# Mutating a nanobody against tail completion protein gp17

The target is the tail completion protein gp17 from Bacillaceae. The site is a face of β-strands and neighboring loops, where many acidic side chains lie among aromatic, aliphatic and basic ones.

Target sequence: MDSLDMFYQALKADPYISEQVGPRIKYYEYPESGDVDKPYMVLEEIAPSEPGSYADGTWLTLSVFVHVEIWSPNRTTTRLLAEKVRDHIWDTFKIRQVGGLTEYDNEVFRDARRYQGSVYREDLDQL

Starting nanobody: QVQLVESGGGSVQAGGSLRLSCAASGSTSNIAKYGWFRQAPGKEREGVAALSSYSGRTYYANSVKGRFTVSLDNAKNTVYLQMNSLKPEDTALYYCAASYFLGAKDLSESEYKYWGQGTQVTVSA

Predicted structure:
């Protein structure tokens, strides 16, 4: 299981995120045929995961560095989604927000945040 | 703030090749994607190629697929457009663009906030 699948499964499991975004959580880009009048999310790895925390000739953790992007026509929805993602990813994985920026243009609210941390190798096997 | 400067434009006969460069400076570490656009006289500006700065995945307009290649040199913060098998209809002012967001339509100019001044490409029959 890679870091995008980890994020996708966790985000999909959150009731608020699932209610607002539904199936509109995509990797790399949101499709041209997709509904852009409703909230949607785009995920992409900023860097590939790397092994870490070596012990006894093996590694114990994998690094995670992921860009999570939210687009929505509603200011409050965009803000709440972004905060819910931040808090849920922290609660689930102890992966923290390490950067972010927002834009408003032509009545579209955009939020892009970067999440960085490490997950235990054993925890990935049980997802 | 991102500044983009295109170079490499010029005149070439049909069937020839040109390589455009776009040097990015300023707050480049957060750029999620780059795009190349072009505007022929009397026409609207259209997307030509785009590239994710994270994964390196690329997108091309149907009219240039197989002839144009976009690439990024992260060390130089420079995006290239290699244009082969050029046709007179490729004649246009070519623009480099950048965005902090991945978005939905990589070849739509509305998804890009930062733009260069453009470099002219002229292809003679």
């Amino acid at each position: 299981m890679d870091s995008l699948d980890m994020f996708y499964q966790a985000l999909k499991a959150d009731p608020y995120i699932s209610e607002q975004v539904g199936p509109r959580i995509k990797y790399y880009e949101y499709p041209e045929s997709g509904d852009v009048d409703k909230p949607y999310m785009v995920l992409e790895e900023i860097a590939p995961s790397e092994p870490g925390s070596y012990a006894d000739g093996t590694w114990l953790t994998l690094s995670v560095f992921v860009h999570v992007e939210i687009w929505s026509p509603n200011r409050t929805t965009t803000r709440l989604l972004a905060e819910k993602v931040r808090d849920h990813i922290w609660d689930t994985f102890k992966i923290r927000q390490v950067g972010g920026l927002t834009e408003y243009d032509n009545e579209v609210f955009r939020d892009a945040r970067r999440y960085q941390g490490s997950v235990y190798r054993e925890d990935l096997d049980q997802l | 703030q991102v500044q983009l400067v295109e170079s490499g434009g010029g005149s070439v006969q049909a069937g020839g090749s040109l390589r455009l460069s776009c040097a990015a400076s300023g707050s480049t570490s957060n750029i999620a994607k780059y795009g190349w656009f072009r505007q022929a006289p009397g026409k609207e500006r259209e997307g030509v190629a785009a590239l994710s700065s994270y994964s390196g995945r690329t997108y091309y307009a149907n009219s240039v697929k197989g002839r144009f290649t976009v690439s990024l040199d992260n060390a130089k913060n420079t995006v290239y457009l290699q244009m082969n098998s050029l046709k007179p209809e490729d004649t246009a002012l070519y623009y480099c663009a950048a965005s902090y967001f991945l978005g939905a339509k990589d070849l739509s100019e509305s998804e890009y906030k930062y733009w260069g001044q453009g470099t002219q490409v002229t292809v003679s029959a």

Residues are numbered sequentially along each chain, not by an antibody scheme. All structures and binding changes were computed from modeled interfaces, not measured.

The starting nanobody, which served as the first lead, met the target mainly through CDR2, near target E44, and CDR3, around target E69. Each variant was built from the current lead and compared with it.

## K105G

Binder K105, in CDR3, rested against target E32. Taken on its own, K105G appeared to disfavor predicted binding strongly. The variant could not be placed reliably on the target, perhaps because this loop needed the lysine's support, and the starting design remained the lead.

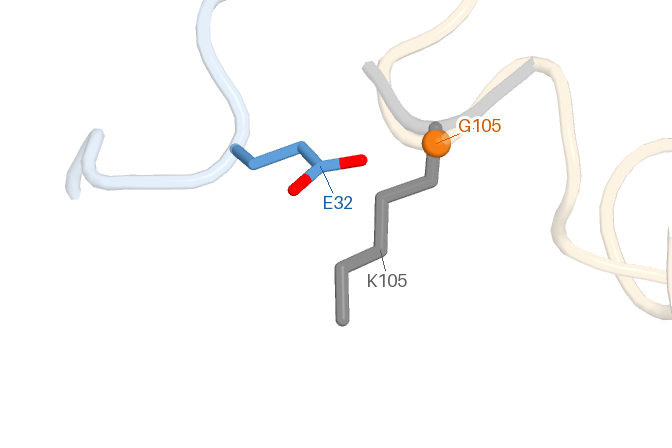
K105G near target E32, overlaid on the earlier pose, with the old side chain gray, the new residue orange and target residues blue. The close-ups each come from a single predicted structure, whose polar contacts are dashed; only those that persist from model to model count as bonds in the text.

## L102V

Binder L102, in CDR3, touched target V42, E44 and H67, and its backbone hydrogen-bonded to target E69. L102V gave what was likely a better binder, and it became the current lead. Valine kept V42, H67 and the backbone bond, although the neighboring binder residues lost target Y30. A shorter, β-branched side chain may fit the strands more easily, but the contacts alone did not explain the gain.

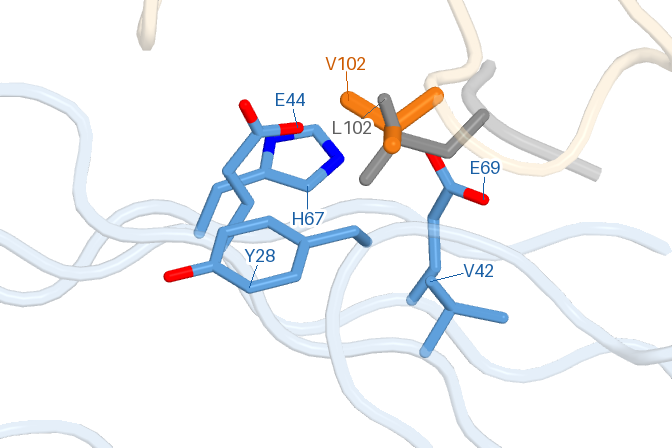
L102V with target Y28, V42, E44, H67 and E69.

## F101N

Binder F101, in CDR3, lay against target E69, L101, E103 and R110 through A112. With F101N present, the binder's hold was predicted to loosen greatly, and the mutation was dropped. No dependable pose emerged. A small polar amide probably could not cover the surface that the phenyl ring had buried.

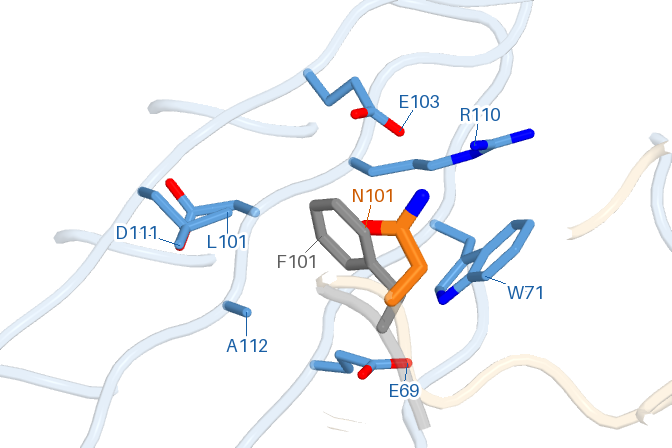
F101N overlaid on the earlier pose, among target E69, W71, L101, E103 and R110–A112.

## S55L/F101D

Binder S55, in CDR2, hydrogen-bonded to target E44, while binder F101 filled its broad patch. The modeled complex suggested that S55L/F101D loosened binding greatly, so neither was kept. The binding mode became uncertain. Leucine removed a hydroxyl and aspartate put negative charge where target E69 and E103 lay close, but their effects could not be separated.

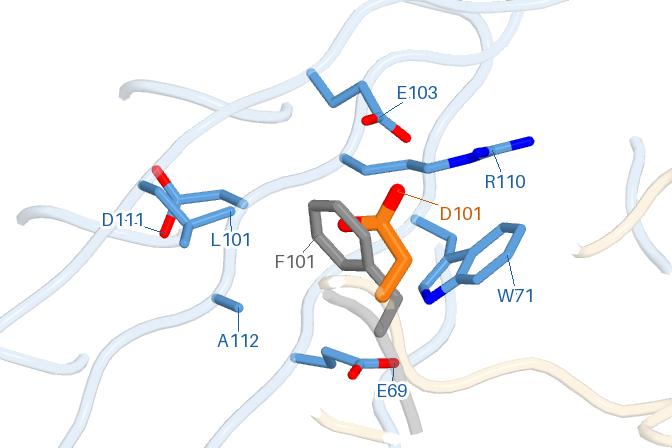
F101D overlaid on the earlier pose, among target E69, W71, L101, E103 and R110–A112.

## F101R

F101R put a positive charge in place of the binder ring that lay against target E69, E103 and R110. One would expect this variant to bind much more weakly than the current lead, and it was discarded. It too lacked a reliable pose, suggesting that charge complementary to the glutamates could not replace a nonpolar ring.

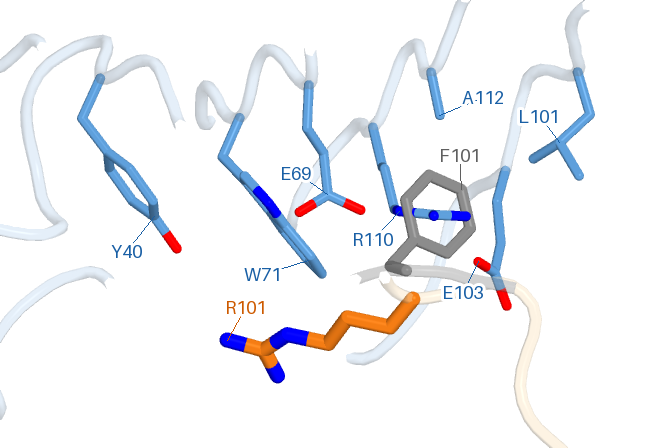
F101R with target Y40, E69, W71, L101, E103, R110 and A112.

## Y54F/S55R

In CDR2, binder Y54 touched target E44, I46, H67 and R114, hydrogen-bonding to the last two, and binder S55 bonded to target E44. With Y54F/S55R, predicted affinity was raised, and both mutations entered the lead.

F54 kept the ring contacts without the hydrogen bonds. R55 reached target P48 and formed a salt bridge with target E45, while binder F101 gained target W71. The new bridge or the less polar ring may have helped, but neither was tested alone.

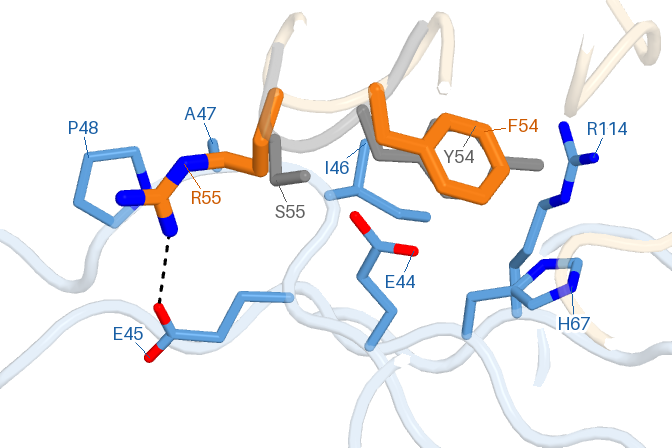
Y54F/S55R with target E44–P48, H67 and R114.

## S52R/R55S

Binder S52, in CDR2, hydrogen-bonded to target E44, and binder R55 paired with target E45. Taken together, S52R/R55S appeared to favor binding in the model, and this variant became the lead.

R52 formed a salt bridge with target E44 and a hydrogen bond to the backbone of target Y28. The restored S55 bonded to E44 again, and binder G103 regained its backbone bond with target Y30. Arginine seemed better placed at 52, where it linked a target strand to a loop.

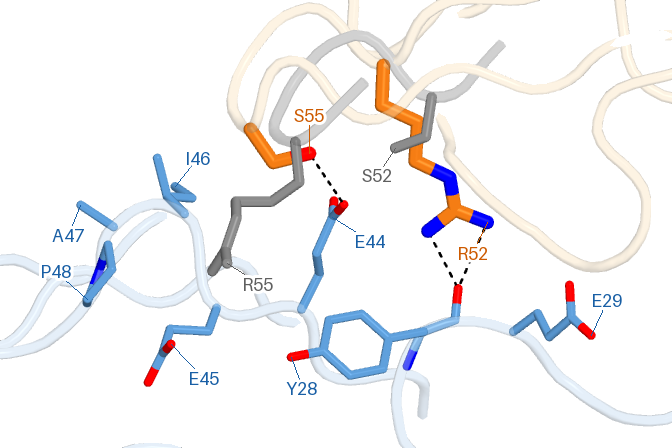
S52R/R55S with target Y28, E29 and E44–P48.

## R52K

Binder R52 spanned target E44 and the Y28 backbone. R52K gave what was likely a far poorer binder, and arginine stayed. Lysine kept the Y28 bond but lost the salt bridge. Its single amino group probably could not serve both partners as the broad guanidinium group had.

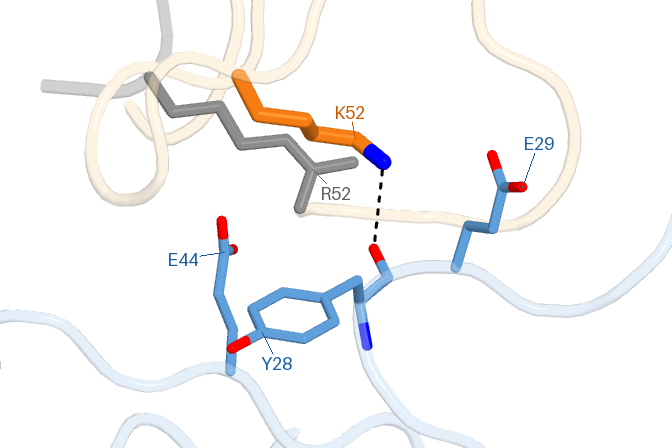
R52K with target Y28, E29 and E44.

## F101H

In the current lead, binder F101 touched target E69, E103 and R110 through A112. With F101H present, the hold was predicted to loosen, so phenylalanine was retained. Histidine kept only E69 and R110. Its smaller, more polar ring was less damaging than the earlier replacements, consistent with a preference for a broad, nonpolar aromatic surface.

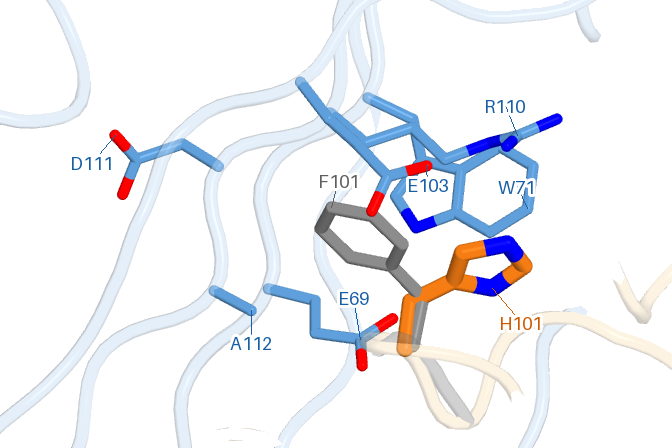
F101H with target E69, W71, E103 and R110–A112.

## Y114F

Binder Y114, at the end of CDR3, hydrogen-bonded to target E103. The modeled complex suggested that Y114F left binding about the same, and the lead was unchanged. Phenylalanine made no persistent contact with the target, so the hydroxyl's bond probably contributed little.

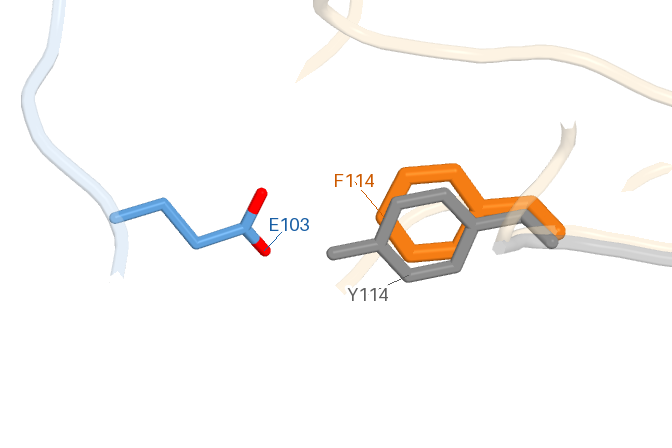
Y114F with target E103.

## K105G

Binder K105 now both touched target E32 and formed a salt bridge with it. One would expect the K105G variant, built on this lead, to bind more tightly, and it was carried forward. Glycine only grazed target E29.

The same mutation had been strongly unfavorable in the starting design. With CDR2 and position 102 altered, the loop may have gained more from flexibility than from the salt bridge, although the contacts did not establish this.

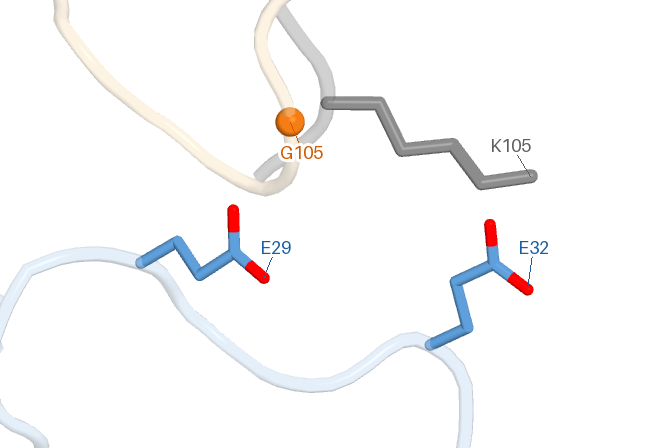
K105G with target E29 and E32.

## K113I

Binder K113, in CDR3, formed a salt bridge with target E103 and lay against target D105. K113I lowered predicted affinity and was not kept. Isoleucine merely brushed target E103 and R110, and binder Y114 lost its bond to E103. Since that bond had seemed dispensable, the missing positive charge was the likelier cause.

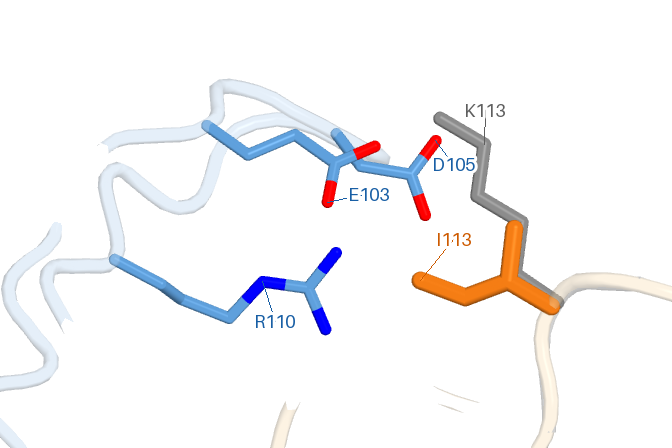
K113I with target E103, D105 and R110.

## R52K

Binder R52 still linked target E44 and Y28 in the lead carrying G105. Taken on its own, R52K again appeared to disfavor predicted binding strongly and was rejected. Lysine kept the Y28 bond but paired with target E29 instead, and binder R57 also lost its bridge to E44. A salt bridge to a different glutamate apparently did not compensate.

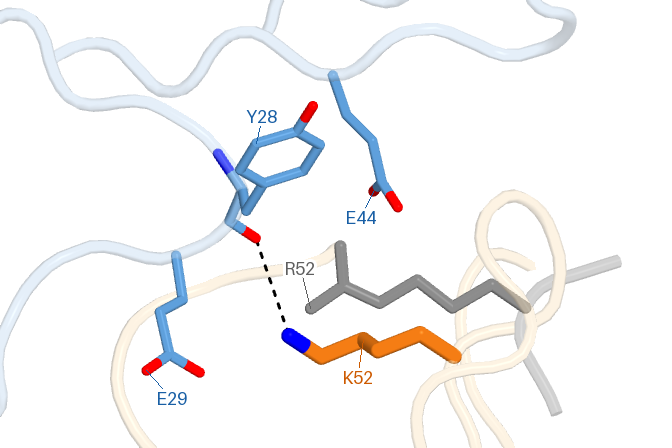
R52K with target Y28, E29 and E44.

## N30D

Binder N30, in CDR1, touched target G100 and L101 and hydrogen-bonded to target R114. N30D gave a binder likely on par with the current lead, which stayed in place. Aspartate kept L101 and formed a salt bridge with R114, while binder R57 lost its bonds to target E44 and the E45 backbone. These gains and losses may have canceled.

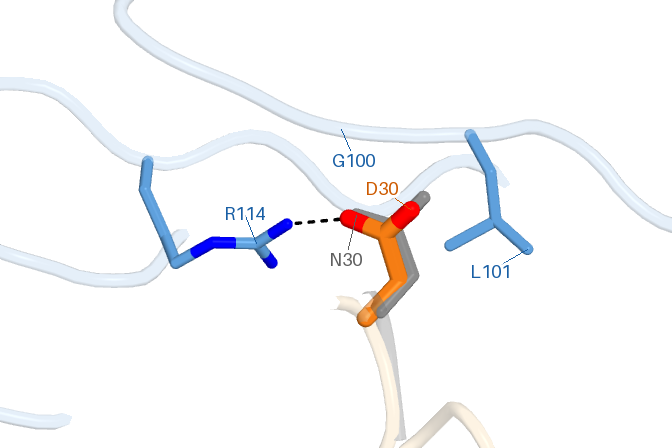
N30D with target G100, L101 and R114.

## D106K

Binder D106, in CDR3, sat close to the like charge of target E29. With D106K present, the hold was predicted to loosen greatly, and aspartate was retained.

Lysine did form a salt bridge with E29, but contacts shifted elsewhere. Binder R52 also engaged E29, binder S55 left target I46, and binder R57 lost target E44. The aspartate may have helped organize the binder's loops, though the contacts did not clearly account for so large a decline.

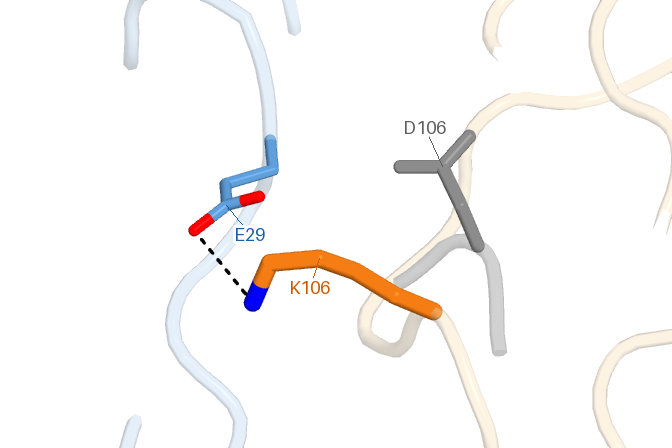
D106K with target E29.

## R52M

R52M placed a long, uncharged side chain where binder R52 bonded to target E44 and Y28. The modeled complex suggested that it loosened binding greatly, and it was discarded. Methionine found no lasting target contact, so length without hydrogen-bond donors or charge seemed insufficient here.

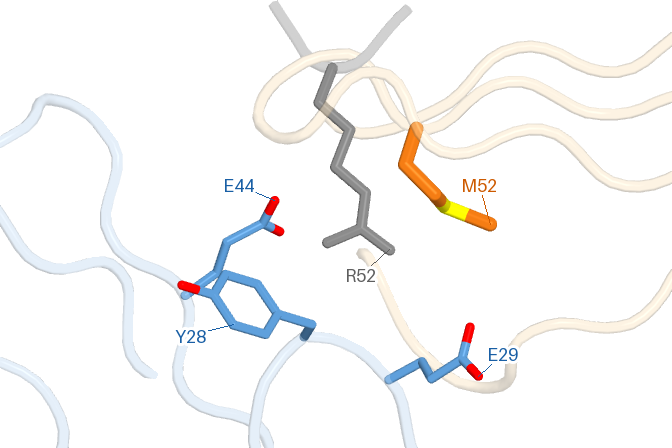
R52M with target Y28, E29 and E44.

## F54Q/G103R

Binder F54 rested on target I46 and R114, while binder G103, in CDR3, made backbone hydrogen bonds with target Y30 and E69. One would expect the F54Q/G103R variant to bind more weakly, and neither mutation was kept.

Q54 retained both neighbors. R103 preserved the backbone bonds and reached target Y40 and W71, but binder V102 lost its packing against target H67 and E69. Either the added bulk or the loss of the ring could have been responsible.

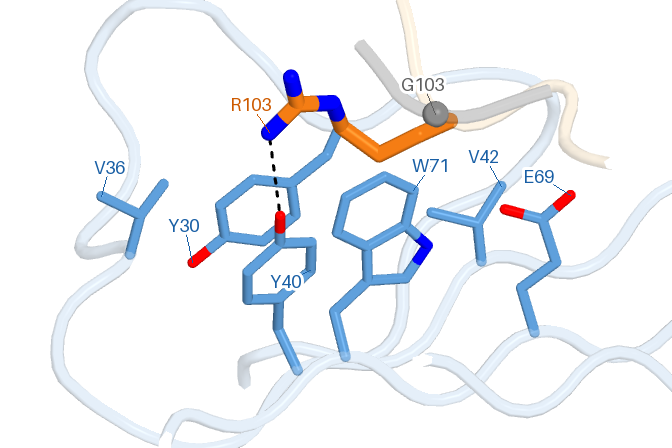
G103R with target Y30, V36, Y40, V42, E69 and W71.

## N30D/R52H

Binder N30 bonded to target R114, and binder R52 to target E44 and Y28. With N30D/R52H, predicted affinity was sharply lowered, and the lead was retained.

D30 again paired with R114. H52 hydrogen-bonded to E44 but lacked both the salt bridge and the Y28 bond. Because N30D alone had been neutral, the shorter, largely uncharged histidine was the probable cause.

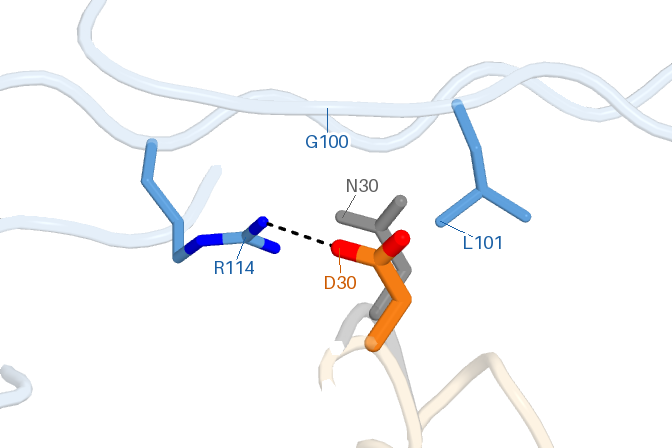
N30D with target G100, L101 and R114.

## S52R/Y54F/L102V/K105G

The best design overall carried these four mutations, with position 55 returned to serine. It had a confidently modeled interface and was predicted to bind far better than the starting nanobody.

Final nanobody: QVQLVESGGGSVQAGGSLRLSCAASGSTSNIAKYGWFRQAPGKEREGVAALRSFSGRTYYANSVKGRFTVSLDNAKNTVYLQMNSLKPEDTALYYCAASYFVGAGDLSESEYKYWGQGTQVTVSA

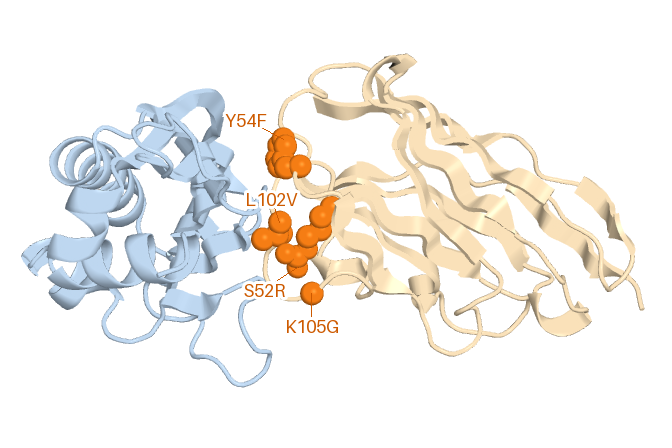
The final complex, with the target pale blue, the binder pale orange and side chains that differ from the start shown as orange spheres.

## What the predictions favor against gp17

The predictions favored two main anchors. One was phenylalanine at binder 101, covering target E69, W71, E103 and R110 through A112. The other was arginine at binder 52, joining target E44 to the Y28 backbone, with binder S55 and R57 also engaging E44.

Around these, the favored binder had a compact valine at 102 and glycine at 103, whose backbones bonded to target E69 and, for the glycine, Y30. It also had a ring at 54 against target I46 and R114, and lysine at 113 paired with target E103. Binder position 30 accepted asparagine or aspartate, and 114 accepted tyrosine or phenylalanine. Glycine at 105 was favored only after the other mutations were in place.

The predictions argued against polar or charged replacements at binder 101, against lysine, methionine or histidine in place of R52, and against isoleucine at 113 or lysine at 106. Although the site is acidic, positive charge was favored only at particular positions, and a new salt bridge was no guarantee of tighter predicted binding.